The target is a fibronectin type-III domain-containing protein from Bacteroidota.

Target sequence: MVAPTPGSQTDDAVLLDWTDVDGAYSYRVQVSTKADFTSAIYTDKVYEYSEAIIQNLEQNKTHYWRALPLSKTGAEGRWSEIFTFVPVRQAEFPINPSQIYPDNGTGNHDRSVRIRWASVEDAISYHLVVTIDEDMLLYQVDLENVKSTSYLVEGLVLTYPYWWKVRTLNAAGYSEWSPVWIFQVKDEDE

Starting binder sequence: MTEEELLELYEKDKKKVFAMFWGKLYYFKQMKKKYKGDKKMMKKIKKDKKAFLEEMLRFLHKAQA

Predicted starting complex, target first:
Amino acid sequence: MVAPTPGSQTDDAVLLDWTDVDGAYSYRVQVSTKADFTSAIYTDKVYEYSEAIIQNLEQNKTHYWRALPLSKTGAEGRWSEIFTFVPVRQAEFPINPSQIYPDNGTGNHDRSVRIRWASVEDAISYHLVVTIDEDMLLYQVDLENVKSTSYLVEGLVLTYPYWWKVRTLNAAGYSEWSPVWIFQVKDEDE
Amino acid sequence: MTEEELLELYEKDKKKVFAMFWGKLYYFKQMKKKYKGDKKMMKKIKKDKKAFLEEMLRFLHKAQA
Repeated sequence: MVAPTPGSQTDDAVLLDWTDVDGAYSYRVQVSTKADFTSAIYTDKVYEYSEAIIQNLEQNKTHYWRALPLSKTGAEGRWSEIFTFVPVRQAEFPINPSQIYPDNGTGNHDRSVRIRWASVEDAISYHLVVTIDEDMLLYQVDLENVKSTSYLVEGLVLTYPYWWKVRTLNAAGYSEWSPVWIFQVKDEDE
Repeated sequence: MTEEELLELYEKDKKKVFAMFWGKLYYFKQMKKKYKGDKKMMKKIKKDKKAFLEEMLRFLHKAQA
């Protein structure tokens, strides 16, 4: 029996646990992001029990591991089967979204603009700000809990530039804001 | 100037109205520079600028309706 469950998701640290081998005095453990162990993260670590705590794992990547029983004199048994897990750090703050449209520094936009940004993994919602004021003293849009990755802004003033930014909310909280992008509304209705 | 007079000017020469608004925004920028570090004055300047922006937007939404 092994832990973690093969193919399961784990945290930054993992407890590896495997079945005792009769006659084993200790164990050598290998952990790698390659199934052939050519880039072993942990190697030649020796443990007195059939368990090991591994830390500082690369996130969101399949890890492979195996154990080798050792006798009291250091004689090597046989490597175990290769097992897998995927570290996934819990309660991490999200990244800010990548903005898509309107592209930064562009002009001649209509008085109604569908602002768009790229989705962020595990986002609950987004917070969008759109303002005519570079100093952010007044907002034309200050909208939390946006569930999609776009929002139609209407009633924009002709000739004026607007600044906008967006941030992600997940279970841990808000990301940093995206960079502030600017676009300019056309001079006249057509 | 009354709102009605400003609306008439906007229809006649909207670039002049925009220049007046940009001039006022420039005034606020200079005031912020002049009183940098003065908490009382900065609070007043921000309050006055916000009130101006609200009036400007109210006017422009009406003029561009």

All structures and binding effects here are model predictions, and experiments might show something different.

## Design 1: Lys32Met/Lys46Glu

With Lys32Met/Lys46Glu, the binder was predicted to bind far more tightly than the starting design. In its second helix, Lys32 had formed a salt bridge with target Asp135, whereas Met32 simply packed against that residue. In the third helix, Glu46 lay against target Leu137 as the lysine had. Elsewhere, binder Lys29 gained a salt bridge to target Glu134, and binder Gln64 a side-chain hydrogen bond to target Arg111.

These new contacts may have helped, but neither substitution could be credited alone. Both were carried forward.

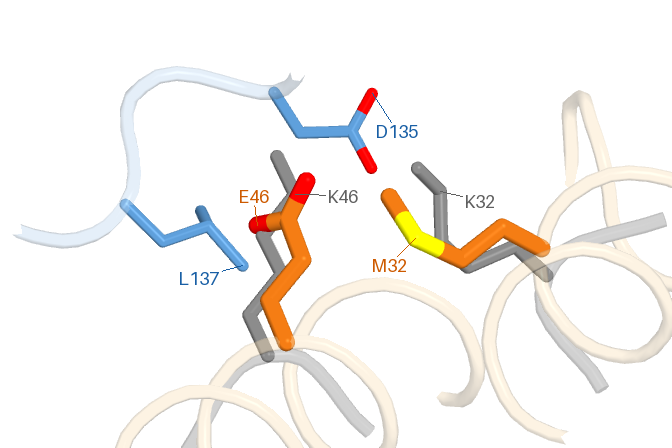
Lys32Met/Lys46Glu beside target Asp135 and Leu137, with old side chains in gray, new ones in orange and target residues in blue. Here and below, any dashes link polar atoms that lie close in one sampled model; the description keeps to bonds found in a majority of the models.

## Design 2: Leu25Phe/Leu53Ser

Leu25Phe/Leu53Ser sent computed binding sharply down from the best design so far. Binder position 25 only grazed target Tyr160 with either side chain. Leu53, in the third helix, had packed against target Asp133 and Leu138, but serine hardly reached Ile132 and Leu138. Binder Met32 and Leu60 also lost packing contacts. A small polar residue covers a hydrophobic patch poorly, making Leu53Ser the likelier cause. Neither substitution was kept.

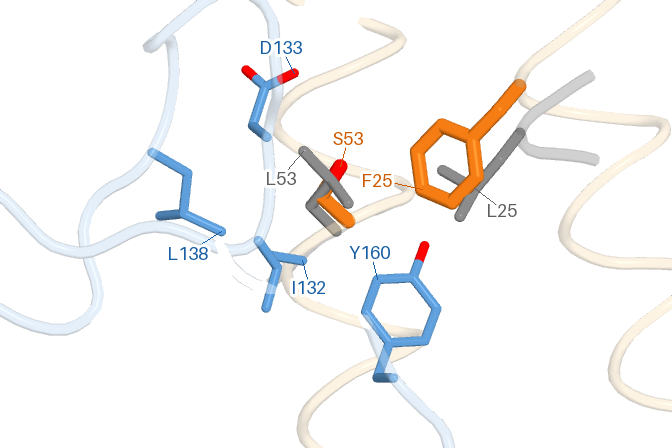
Leu25Phe/Leu53Ser with target Ile132, Asp133, Leu138 and Tyr160.

## Design 3: Phe18Tyr/Trp22Phe

Phe18Tyr/Trp22Phe, both in the second helix, was predicted to be advantageous. Binder Tyr18 preserved the packing on target strand residues Thr159 and Tyr160, and added hydrogen bonds to Thr159 and Glu188. The smaller Phe22 stayed on target Tyr160 but no longer reached Pro161. Binder Gln64 traded its side-chain bond to target Arg111 for one to Glu188, and the Lys29 salt bridge disappeared.

The added hydroxyl or the smaller neighboring ring could have been responsible. The pair joined the best design so far.

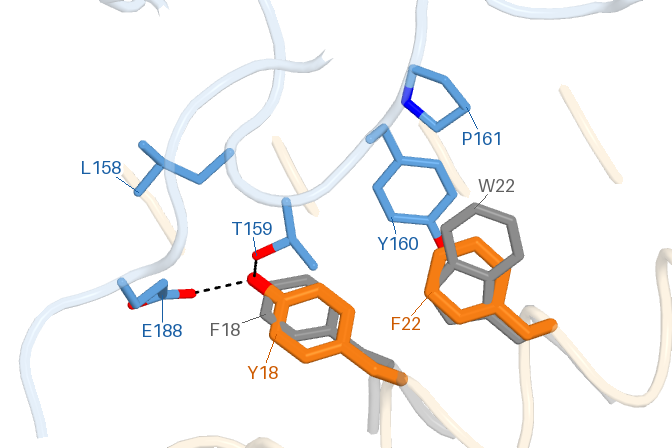
Phe18Tyr/Trp22Phe with target Thr159, Tyr160, Pro161 and Glu188.

## Design 4: Tyr18His

Computed binding went up with Tyr18His. The binder's histidine still packed on target Thr159 and Tyr160, but hydrogen-bonded to Tyr160 instead of Thr159 and Glu188. Binder His61 lost a hydrogen bond to the backbone of target Gly155.

This substitution came alone, so the gain was its own. A compact ring with polar nitrogens may fit this strand better, and tallying hydrogen bonds would have given the opposite forecast. His18 was carried forward.

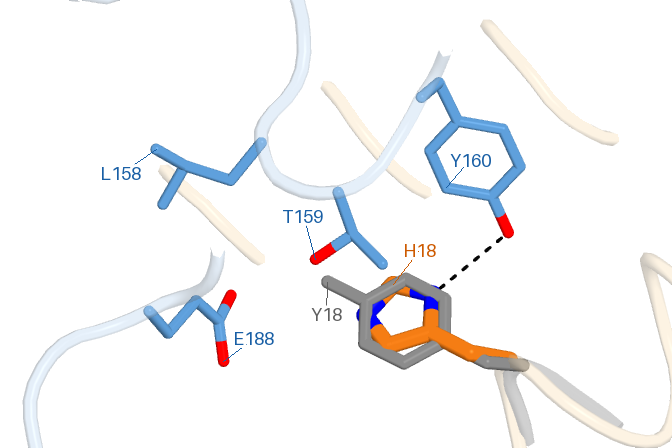
Tyr18His with target Thr159, Tyr160 and Glu188.

## Design 5: His18Tyr/Glu46Lys

His18Tyr/Glu46Lys was predicted to bind more weakly than the best design so far. Binder Tyr18 regained its hydrogen bonds to target Thr159 and Glu188 at the expense of the one to Tyr160, and binder Gln64 let go of Glu188. Lys46 packed on target Leu137 just as glutamate had. The result agreed with the preference for histidine in design 4, leaving the effect of charge at position 46 unresolved. His18 and Glu46 stayed.

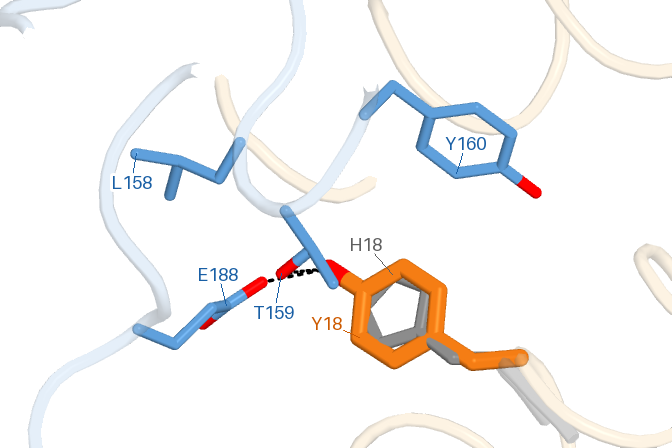
His18Tyr with target Thr159, Tyr160 and Glu188.

## Design 6: Phe22Arg

Phe22Arg was predicted to be tolerated, with binding about unchanged. The binder's phenylalanine had packed against target Thr159 and Tyr160, while arginine hydrogen-bonded to the Thr159 backbone. Binder His18 gained a bond to target Glu188, and Tyr10, His18 and His61 each lost some packing. Polar contacts apparently made up for the lost packing, so a ring was not essential here. With no gain, Phe22 was retained.

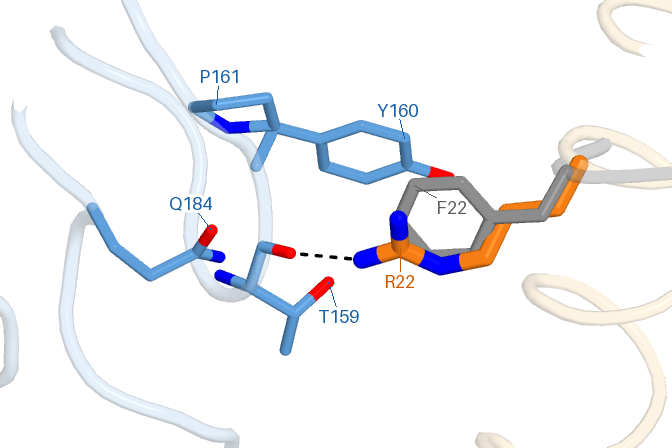
Phe22Arg with target Thr159, Tyr160 and Pro161.

## Design 7: Met56Gln/Leu57Ala

The binder carrying Met56Gln/Leu57Ala was much less likely to bind, by the model. In its third helix, Met56 had rested on target Tyr160, and Leu57 on Ile132 and Val157. After the substitutions, the binder's placement was too uncertain to describe new contacts. Making one residue polar and shortening its neighbor probably stripped away central hydrophobic packing, though their shares could not be separated. Both were discarded.

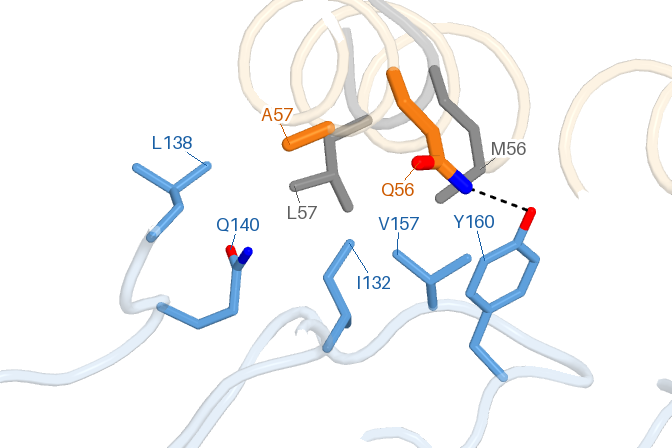
Met56Gln/Leu57Ala with target Ile132, Val157 and Tyr160.

## Design 8: Met32Gln/Gln64Met

Met32Gln/Gln64Met was predicted to diminish binding. Binder Gln32 hydrogen-bonded to target Asp135 where methionine had packed. Near the binder's C-terminus, Gln64 had hydrogen-bonded to target Glu188 and the Leu158 backbone, and through its own backbone to Arg111. Met64 packed on target Arg111, Val157 and Leu158 but made none of those bonds. Losing the amide, which both donates and accepts hydrogen bonds, was a plausible cause, although position 32 may have contributed. The pair was dropped.

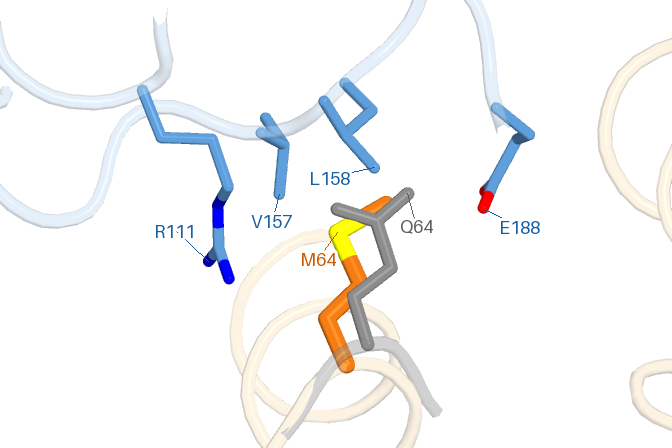
Gln64Met with target Arg111, Val157, Leu158 and Glu188.

## Design 9: His18Gln/Lys49Met

A large fall in computed binding followed His18Gln/Lys49Met. Binder Gln18 only brushed target Thr159 and Tyr160. In the third helix, Met49 kept the lysine's packing on target Leu137 but, being uncharged, lost the salt bridges to Asp133 and Asp135. Binder Lys29 took up those aspartates, while Tyr10 and Gln64 lost contact with target Glu188. Either the missing ring or the missing charge could explain the fall, and neither substitution was kept.

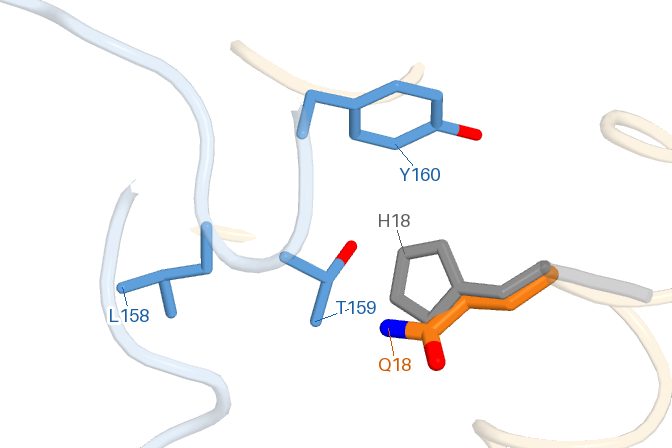
His18Gln with target Leu158, Thr159 and Tyr160.

## Design 10: Leu60Val/Gln64Trp

Leu60Val/Gln64Trp was predicted to be severely damaging. Binder Leu60 had spanned target Val157 and Tyr160, but the shorter valine reached only Val157. Trp64 lay across target Arg111 and Leu156 through Leu158 without the glutamine's hydrogen bonds, and binder Tyr10 came away from target Glu188. As in design 8, packing at position 64 seemed a poor exchange for polar bonds, and shortening Leu60 may have compounded the loss. The best design so far stood.

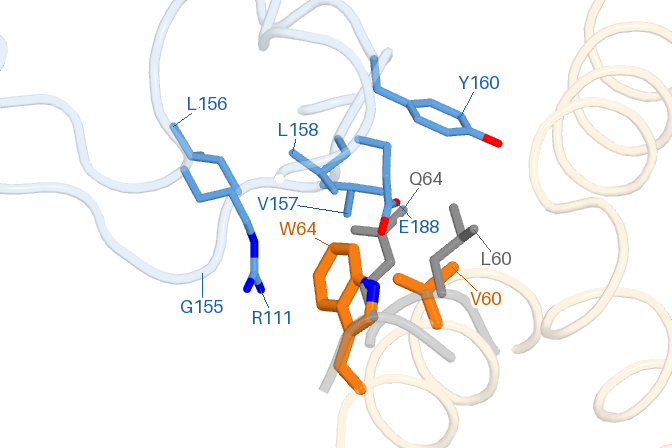
Leu60Val/Gln64Trp with target Arg111, Leu156, Val157, Leu158, Tyr160 and Glu188.

## Design 11: Phe22Ile/Lys49Arg

With Phe22Ile/Lys49Arg, the binder was predicted to bind far more weakly. Its Ile22 made no lasting contact with the target, offering neither the packing of phenylalanine nor the hydrogen bond of arginine. Arg49 preserved the salt bridges to target Asp133 and Asp135 but packed on Asp135 instead of Leu137. Other contacts shifted, with binder Leu57 reaching target Gln140 and Gln64 leaving Glu188. Either substitution could have been at fault, and both were set aside.

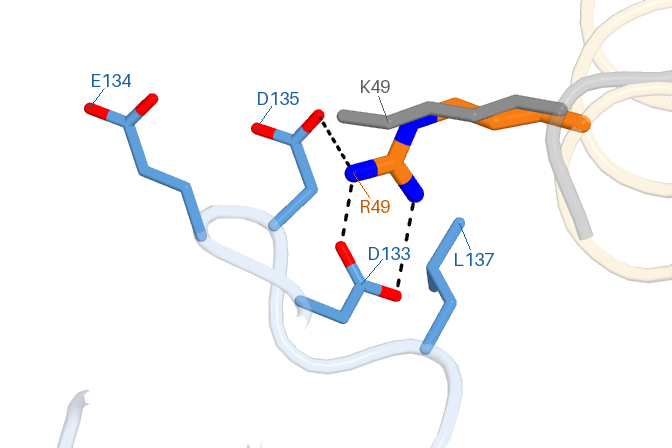
Lys49Arg with target Asp133, Asp135 and Leu137.

## Design 12: Met32Arg

Computed binding held about level with Met32Arg. The binder's arginine packed on target Asp135, as methionine had, and added a salt bridge to it. Exposed charge pairs often yield little because both partners must shed water, which may have applied here. Met32 remained.

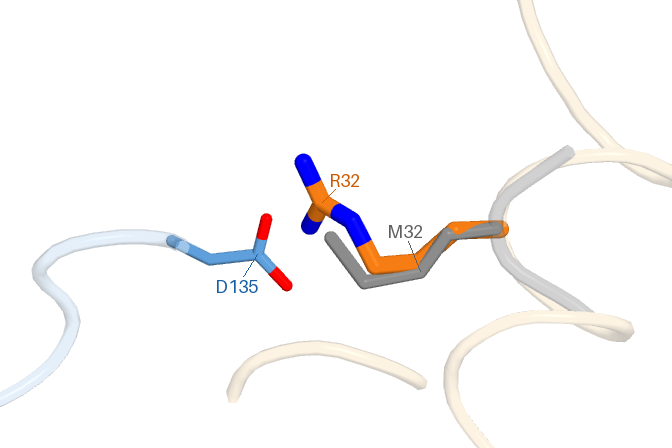
Met32Arg beside target Asp135.

## Design 13: His61Val

His61Val made no clear difference to predicted binding. Histidine, late in the binder's third helix, had packed on target Val157, which valine scarcely touched. Binder His18 gained a hydrogen bond to target Glu188, while Tyr10 lost its packing there. The contact at position 61 therefore appeared dispensable, but with nothing gained, His61 stayed.

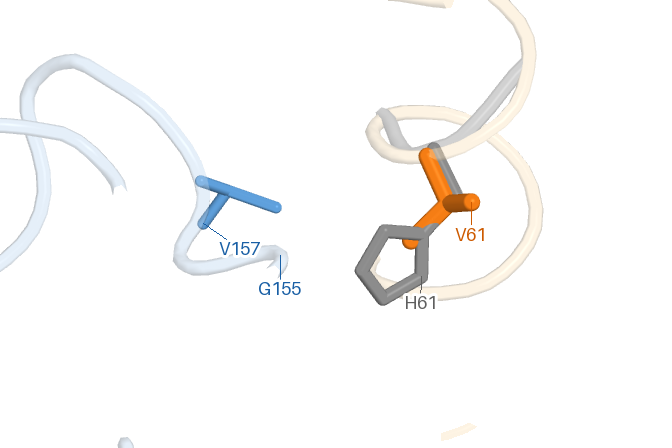
His61Val with target Gly155 and Val157.

## Design 14: Phe21Tyr/Lys49Arg

By the model, Phe21Tyr/Lys49Arg made the binder much less likely to bind. Either ring at binder position 21 only skimmed target Tyr160. Arg49 again held the salt bridges to target Asp133 and Asp135 and again lost Leu137, with binder Leu57 reaching target Gln140 as in design 11.

This recurrence cast suspicion on Lys49Arg, although it was never tested alone. Arginine's broad tip may pair with the aspartates in a way that draws its stalk off the leucine. Neither substitution was adopted.

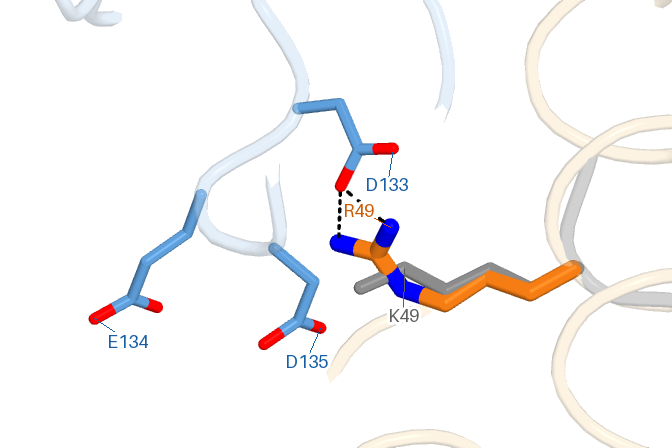
Lys49Arg with target Asp133, Glu134 and Asp135, the old binder laid onto the new pose.

## Design 15: His18Trp/Met56Trp

His18Trp/Met56Trp was predicted to diminish binding greatly. Binder Trp18 packed on target Thr159 and Tyr160 without the histidine's hydrogen bond, and Trp56 had no stable target contact where methionine had met Tyr160. Despite some new packing elsewhere, binder Leu57 and His61 lost target Val157, and Leu60 lost Tyr160. The bulky rings probably disturbed how the helices sat around the tyrosine. Both were rejected.

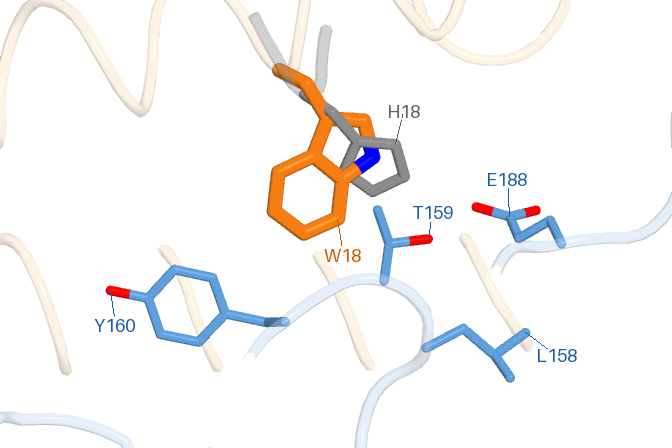
His18Trp with target Thr159, Tyr160 and Glu188.

## What the predictions favor

The best overall was design 4, carrying Phe18His/Trp22Phe/Lys32Met/Lys46Glu. It had a confidently modelled interface and was predicted to bind far more tightly than the starting binder.

Final binder sequence: MTEEELLELYEKDKKKVHAMFFGKLYYFKQMMKKYKGDKKMMKKIEKDKKAFLEEMLRFLHKAQA

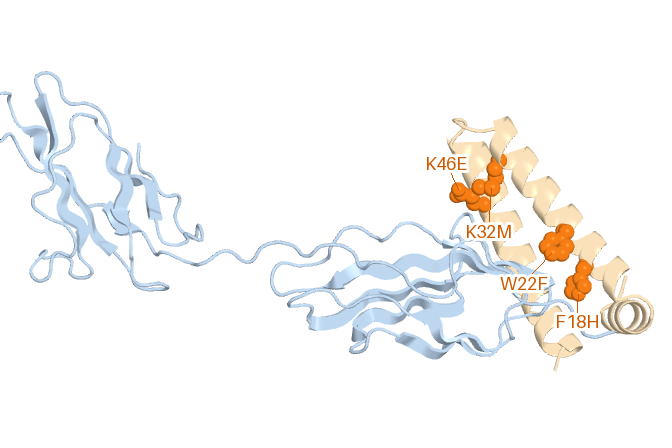
The final complex, with the target in pale blue, the binder in pale orange and side chains that differ from the start as orange spheres.

The predictions favor medium-sized hydrophobic side chains at binder positions 53, 56, 57 and 60, covering target Ile132, Leu138, Val157 and Tyr160. Beside target Thr159 and Tyr160, they prefer histidine to tyrosine at position 18, and accept phenylalanine or arginine at 22. They favor lysine at 49, pairing with target Asp133 and Asp135 while lying on Leu137, and glutamine at 64, hydrogen-bonding to target Glu188 and the Leu158 backbone. Positions 32 and 61 appear more permissive, and Glu46 was never assessed alone.

The changes to avoid, all inferred from paired substitutions, are shrinking the hydrophobic residues or making them polar, crowding target Tyr160 with tryptophans at 18 and 56, replacing Lys49 even with arginine, and trading Gln64 for a hydrophobic side chain.